Biochemist: The target is dephospho-CoA kinase from a Nitrososphaerales archaeon: MKKLIKKLILVTGMPGSGKSVVREVAEELGMPVLIMGDVIREEVKKRGLKEEAKSYEFVMRDIRSKLGDQIVAKMIAKKLESIKTDIVFIDGVRSLEEVRYFKTMAKHVHILALLSPFQTRLRRLSSRNRSGDPKNEEELEERDKAELKLGLGDVIAKADYYLVNDDRPKDVFKEDAKKAIIGLVRINQIG

The starting design is an 87-residue minibinder: SRARVERRVRALGRFLRELEREGVKDVAFDEGPYLLPAARRLLARRRAAQVDRVLDFLLRAYSTSRSPRYRALGREFARLLREEEAR

How does it sit?

Structural biologist: All the structures and effects here come from a prediction model, so real binding may differ. The binder's third helix lies along the target's Gly153 to Tyr162. Its fourth helix meets the target strand bearing Tyr161, Tyr162 and Val164, and extends to target Leu115, Ser116 and Pro117. Each trial is compared with the template, the best design so far.

Biochemist: The first trial combines p.Asp26Ser, p.Arg53Ala and p.Ala72Arg. Only Arg53 has steady contacts, lying against target Tyr162 and Val164 and hydrogen-bonding to the Tyr162 backbone. Would these be worth keeping?

Structural biologist: Not especially; predicted binding barely changes, and the template stays. Ala53 just grazes Val164, while binder Arg41 trades its salt bridge with target Asp160 for a hydrogen bond to the Ala157 backbone. Arg53 seems dispensable.

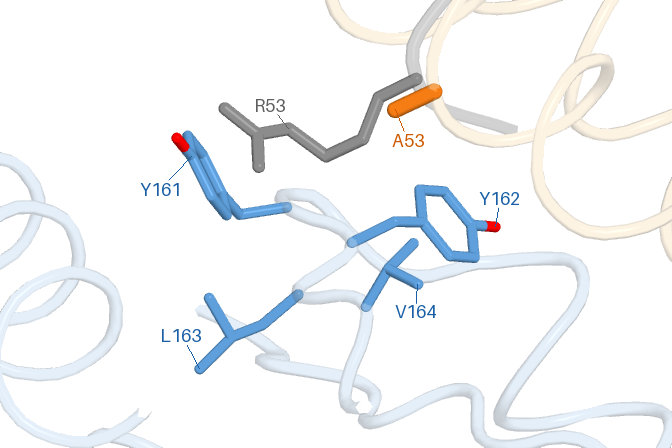
The p.Arg53Ala site, with the old side chain gray, the new one orange, and target Tyr161 to Val164 blue. The close-ups each come from a single predicted structure, whose polar contacts are dashed; some don't hold up in repeat predictions, and the text doesn't count them.

Biochemist: Next come p.Arg41Val, p.Leu42Trp and p.Arg66Glu. Arg41 bonds to the target backbone at Lys158 and Ala159 and pairs with Asp160, Leu42 rests on target Tyr162, and Arg66 has no steady partner. Is binding better or worse?

Structural biologist: Far worse, by prediction. The binder cannot be placed reliably, so there are no new contacts to read. Lost polar bonds or the bulky tryptophan could be responsible.

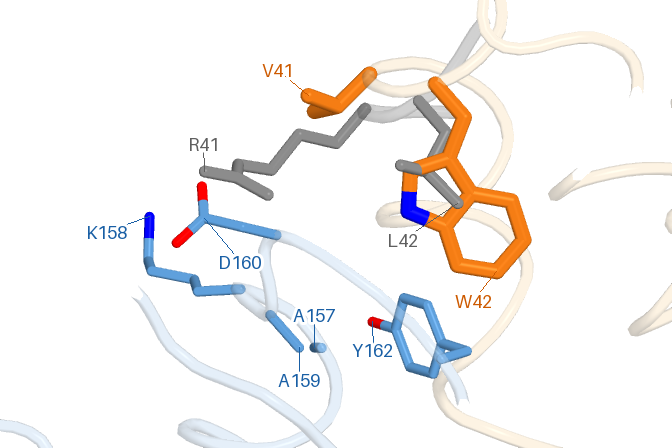
Mutations p.Arg41Val and p.Leu42Trp, with target Ala157 to Asp160 and Tyr162.

Biochemist: Leu36, in the third helix, makes no lasting target contact. Is p.Leu36Lys likely to strengthen binding?

Structural biologist: No, it is predicted to weaken it greatly, leaving no dependable binding position. Contacts don't explain this; perhaps the leucine supports the binder's own fold.

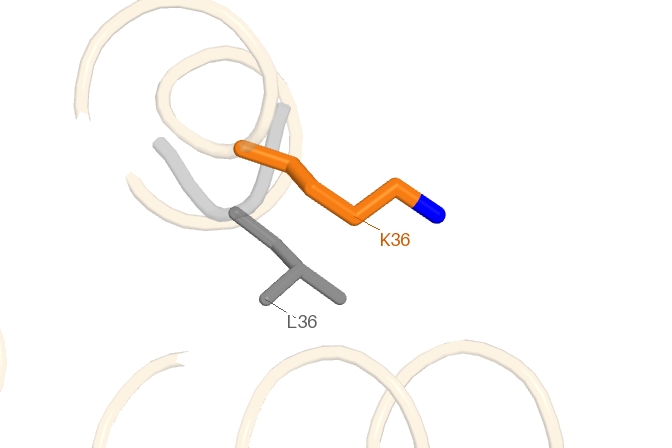
The p.Leu36Lys site, with no target residue near enough to draw.

Biochemist: Take p.Tyr34Lys, p.Gln50Leu and p.Val54Phe. Tyr34 covers target Leu148, Gly153 and Asp154. Gln50 touches target Tyr161 and hydrogen-bonds to the backbone of Tyr162, a residue binder Val54 also touches. Would they be worth adopting?

Structural biologist: No, predicted binding declines steeply, and the arrangement of the complex becomes uncertain. Both contacting helices change at once, so no single mutation can be blamed.

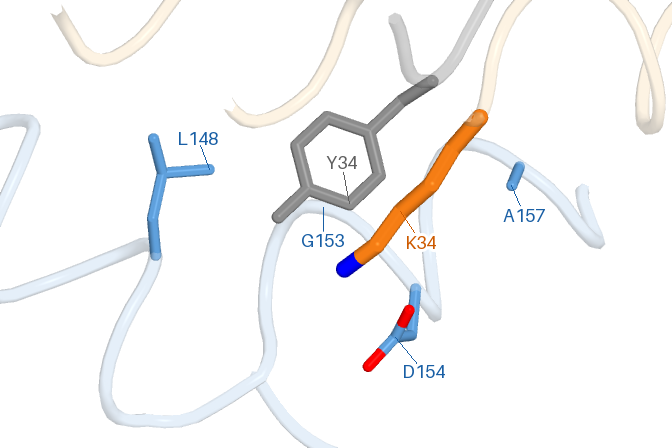
Mutation p.Tyr34Lys, overlaid on the earlier design's pose, with target Leu148, Gly153, Asp154 and Ala157.

Biochemist: Then p.Gln50Val alone replaces that glutamine beside target Tyr161 and Tyr162. Tell me whether it binds better or worse than the template.

Structural biologist: Much worse in the model. Val50 only brushes Tyr162, and binder Arg53 also loses its bond to that residue's backbone. A strand's exposed backbone offers polar groups that an amide can satisfy and valine's side chain cannot, which probably explains the loss.

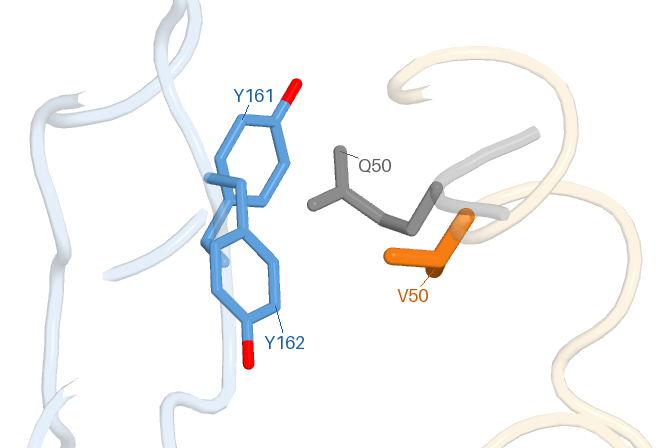
Mutation p.Gln50Val beside target Tyr161 and Tyr162.

Biochemist: Now p.Glu31Ile, p.Pro37Glu and p.Ala86Arg. Glu31 lies against target Met14; the others have no regular contact. Are they likely to strengthen binding?

Structural biologist: Yes, the prediction improves, and this becomes the template. Ile31 skims target Met14 and Ile156, and Arg86 has no partner. Glu37 meets target Ala157 and forms a salt bridge with Lys158, despite the like-charged Asp154 nearby, while binder Arg41 loses its bridge to Asp160. The new charge pair may help, as may removing a helical proline, but neither is isolated.

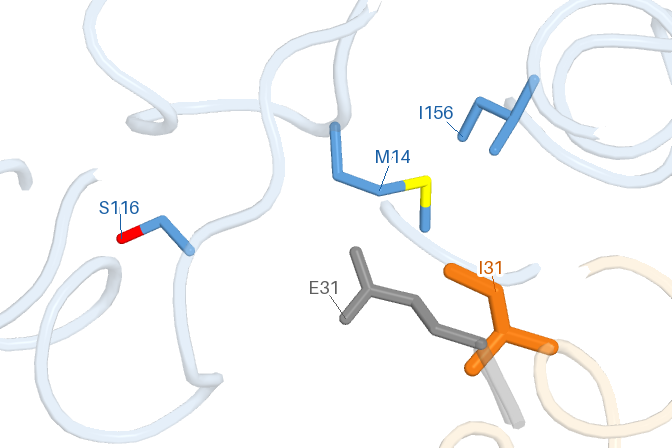
Mutation p.Glu31Ile with target Met14, Ser116 and Ile156.

Biochemist: In this template, Arg41 leans on target Lys158, while Arg60 and Arg66 pair with target Asp166 and Glu137, respectively. Would p.Arg41Phe, p.Arg60Val and p.Arg66Glu be worth keeping?

Structural biologist: No, computed binding declines. Phe41 still touches Lys158 and Glu66 finds target Arg123, but Val60 holds nothing. Losing the Asp166 salt bridge is one plausible cost.

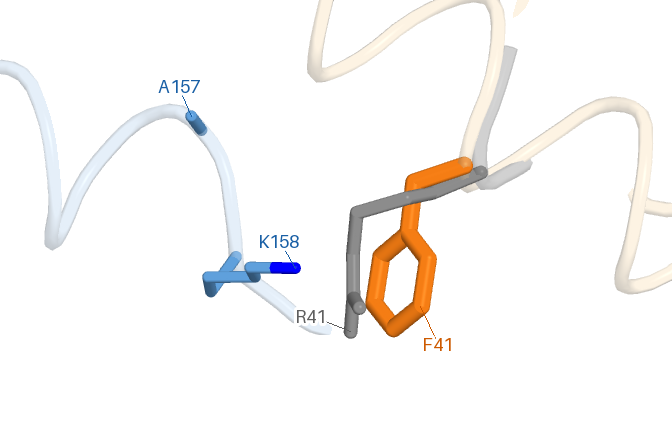
Mutation p.Arg41Phe beside target Ala157 and Lys158.

Biochemist: Consider p.Arg53Ile, p.Phe57Leu and p.Ala61Leu. Arg53 engages target Tyr162 and Val164, Phe57 spans target Leu115, Ser116, Pro117 and Val164, and Ala61 grazes Pro117. Better or worse?

Structural biologist: Predicted binding is far worse. Leu61 settles against Pro117, but Ile53 loses contact and Leu57 scarcely reaches Val164. Since losing Arg53 is tolerated in the first trial, I suspect the missing aromatic ring, though the mutations aren't separated.

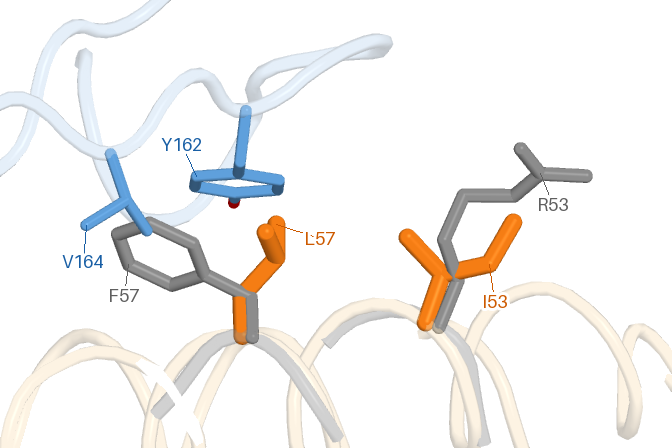
Mutations p.Phe57Leu and p.Arg53Ile near target Tyr162 and Val164, with the old binder overlaid on the new pose.

Biochemist: Is p.Arg60Pro, which replaces the partner of target Asp166, likely to strengthen binding?

Structural biologist: No, it is expected to weaken it. The salt bridge disappears, and binder Arg53 comes away from target Val164. As with valine here, the missing charge may matter, and proline may also distort the helix.

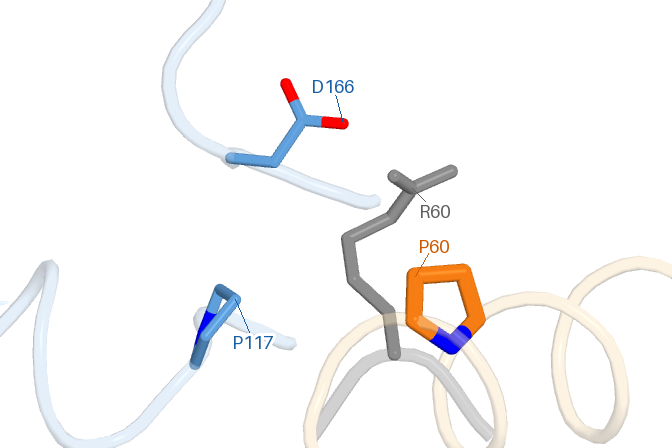
Mutation p.Arg60Pro with target Pro117 and Asp166.

Biochemist: Ala38 nestles against target Ala157 and Tyr162. If p.Ala38Met were adopted, would it be worth keeping?

Structural biologist: No, modelled binding falls sharply. Methionine touches the same residues, but the binder shifts. Its Lys25 gains a salt bridge with target Glu141, while its Gln50 loses hold of Tyr162. There is probably room for only a small side chain here.

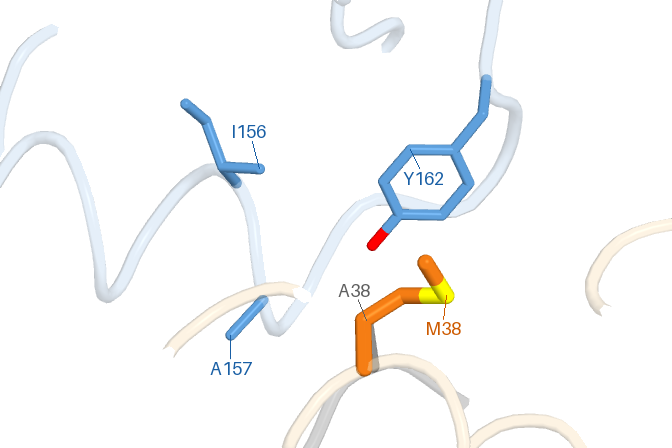
Mutation p.Ala38Met with target Ile156, Ala157 and Tyr162.

Biochemist: Leu42 also rests on target Tyr162. Does p.Leu42Phe leave binding better or worse?

Structural biologist: Far worse, the model suggests. Phe42 touches target Asp160 as well as Tyr162, but binder Gln50 no longer nestles against Tyr162, and binder Arg45 loses its backbone bond to target Gly191. The rigid ring may disturb the fit around the tyrosine.

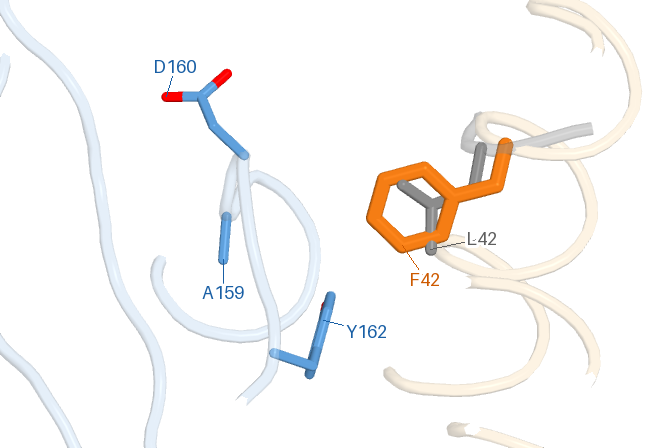
Mutation p.Leu42Phe with target Ala159, Asp160 and Tyr162.

Biochemist: Ala61 makes only glancing contact with target Pro117. Is p.Ala61Asp likely to strengthen binding?

Structural biologist: Yes, that is the prediction, and it joins the template. Asp61 sits against Pro117 and hydrogen-bonds to the backbone of target Phe118. Binder Tyr34 and Arg66 also pick up target Leu148 and Gln119, respectively. Backbone NH groups at the start of a helix often lack partners, so a short, negative side chain probably suits this spot.

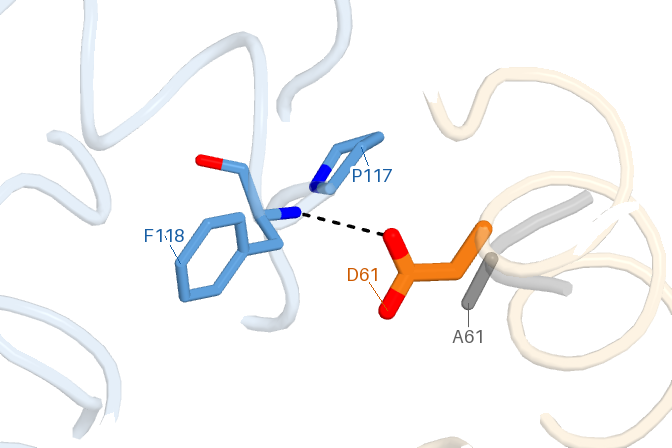
Mutation p.Ala61Asp beside target Pro117 and Phe118.

Biochemist: Next are p.Ile31Lys, p.Tyr34Phe and p.Gln50Arg. Ile31 now touches target Leu148; Tyr34 covers target Leu148, Gly153, Asp154 and Ala157; Gln50 holds target Tyr161 and Tyr162. Worth keeping?

Structural biologist: No, predicted binding drops a long way. The binder moves, none of the new residues keeps a steady contact, and its Glu37 parts from target Lys158. Replacing Gln50 is a reasonable suspect, but the other mutations may contribute.

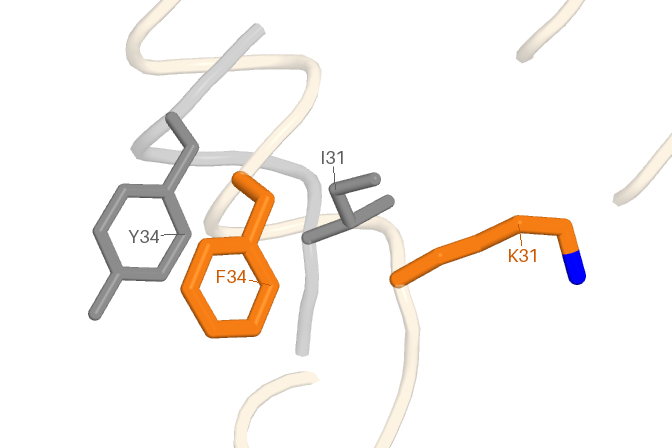
Mutations p.Tyr34Phe and p.Ile31Lys, with the old binder overlaid on the new pose and no target residue near enough to draw.

Biochemist: Leu35 touches target Leu115, Arg47 bonds to the backbone of target Asp160, and Arg53 bonds to target Tyr161 and Tyr162 while touching Val164. Tell me how a binder carrying p.Leu35Phe, p.Arg47Lys and p.Arg53Glu compares with the template.

Structural biologist: Binding looks about equal in the model, so the template stays. Phe35 adds target Ile156, Lys47 preserves the backbone bond, and Glu53 keeps only Val164, which binder Phe57 lets go. These positions seem tolerant, although gains and losses could cancel.

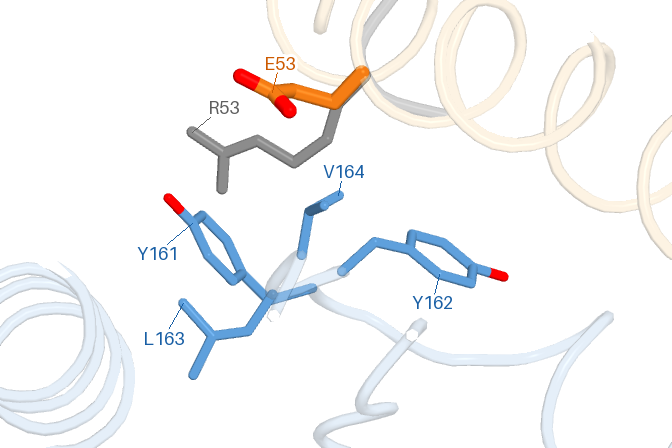
Mutation p.Arg53Glu alongside target Tyr161 to Val164.

Biochemist: What about p.Gly32Ala, p.Arg53Ala and p.Ser63Ala? Arg53 has those same strand contacts, while Gly32 and Ser63 have no stable target partner. Is stronger binding likely?

Structural biologist: Yes, by prediction, and all three enter the template. Contacts don't explain it: Ala53 merely brushes target Val164, and the other alanines gain nothing. Alanine favors helices, so it may steady the binder's shape.

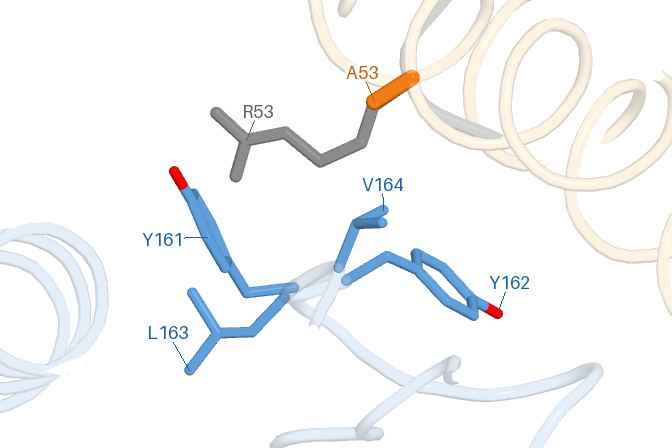
Mutation p.Arg53Ala alongside target Tyr161 to Val164.

Biochemist: Now p.Glu37Arg, p.Gln50Ile and p.Arg66Asn. Glu37 pairs with target Lys158, Gln50 bonds to the target's Tyr162 backbone, and Arg66 touches target Gln119. Would these be worth adopting?

Structural biologist: No, expected binding declines. Arg37 forms a salt bridge with target Asp154 instead, and Asn66 hydrogen-bonds to Gln119. Ile50 still lies against target Tyr161 and Tyr162 but lacks the backbone bond, a likely cost given the other Gln50 replacements.

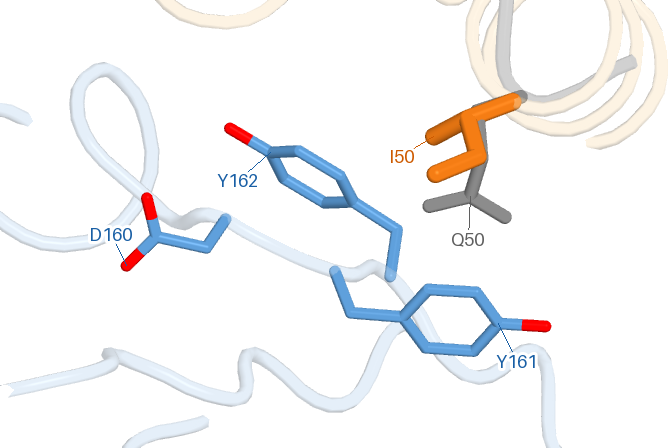
Mutation p.Gln50Ile with target Asp160, Tyr161 and Tyr162.

Biochemist: Phe29, in the second helix, leans on target Lys145. Tell me whether p.Phe29Gln binds better or worse.

Structural biologist: Neither; computed binding is about equal, and the template keeps Phe29. Glutamine also reaches Lys145, so this contact apparently needs no aromatic ring.

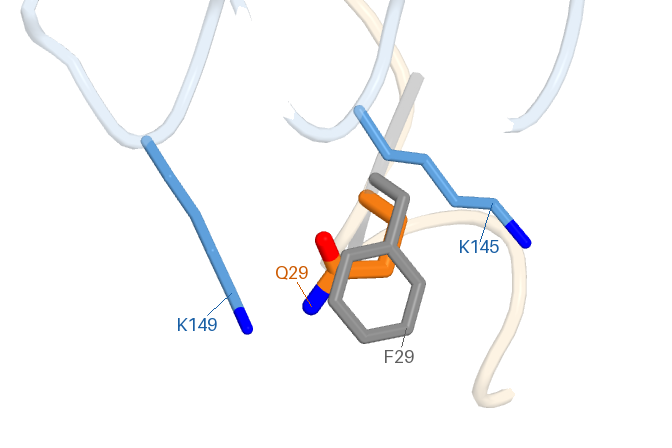
Mutation p.Phe29Gln near target Lys145 and Lys149.

Biochemist: Which design is best overall?

Structural biologist: The one carrying p.Glu31Ile, p.Gly32Ala, p.Pro37Glu, p.Arg53Ala, p.Ala61Asp, p.Ser63Ala and p.Ala86Arg: SRARVERRVRALGRFLRELEREGVKDVAFDIAPYLLEAARRLLARRRAAQVDAVLDFLLRDYATSRSPRYRALGREFARLLREEERR

It is predicted to bind far better than the start, with a confidently modelled interface.

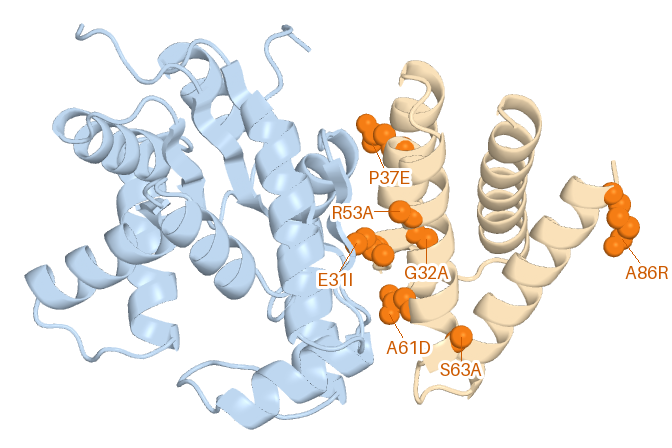
The final complex, with the target pale blue, the binder pale orange, and side chains that differ from the start as orange spheres.

Biochemist: So what does this target want from a binder?

Structural biologist: The predictions favor a close fit around target Tyr162, with the binder's small Ala38 and aliphatic Leu42 and Val54. They also favor side chains that bond to the target's backbone: Gln50 to Tyr162 and Asp61 to Phe118. Single mutations support the choices at 38, 42, 50 and 61.

With less certainty, because the mutations come in groups, they favor aromatic Phe57 across target Leu115 to Pro117, Tyr34 against the target helix around Gly153, and acidic Glu37 near target Lys158. Within the binder, they favor retaining Leu36 and Arg60, and possibly helix-forming alanines. Binder positions 29, 35, 47 and 53 look more forgiving.

What they disfavor is extra bulk at 38 or 42, loss of the amide at 50, lysine at 36 and proline at 60.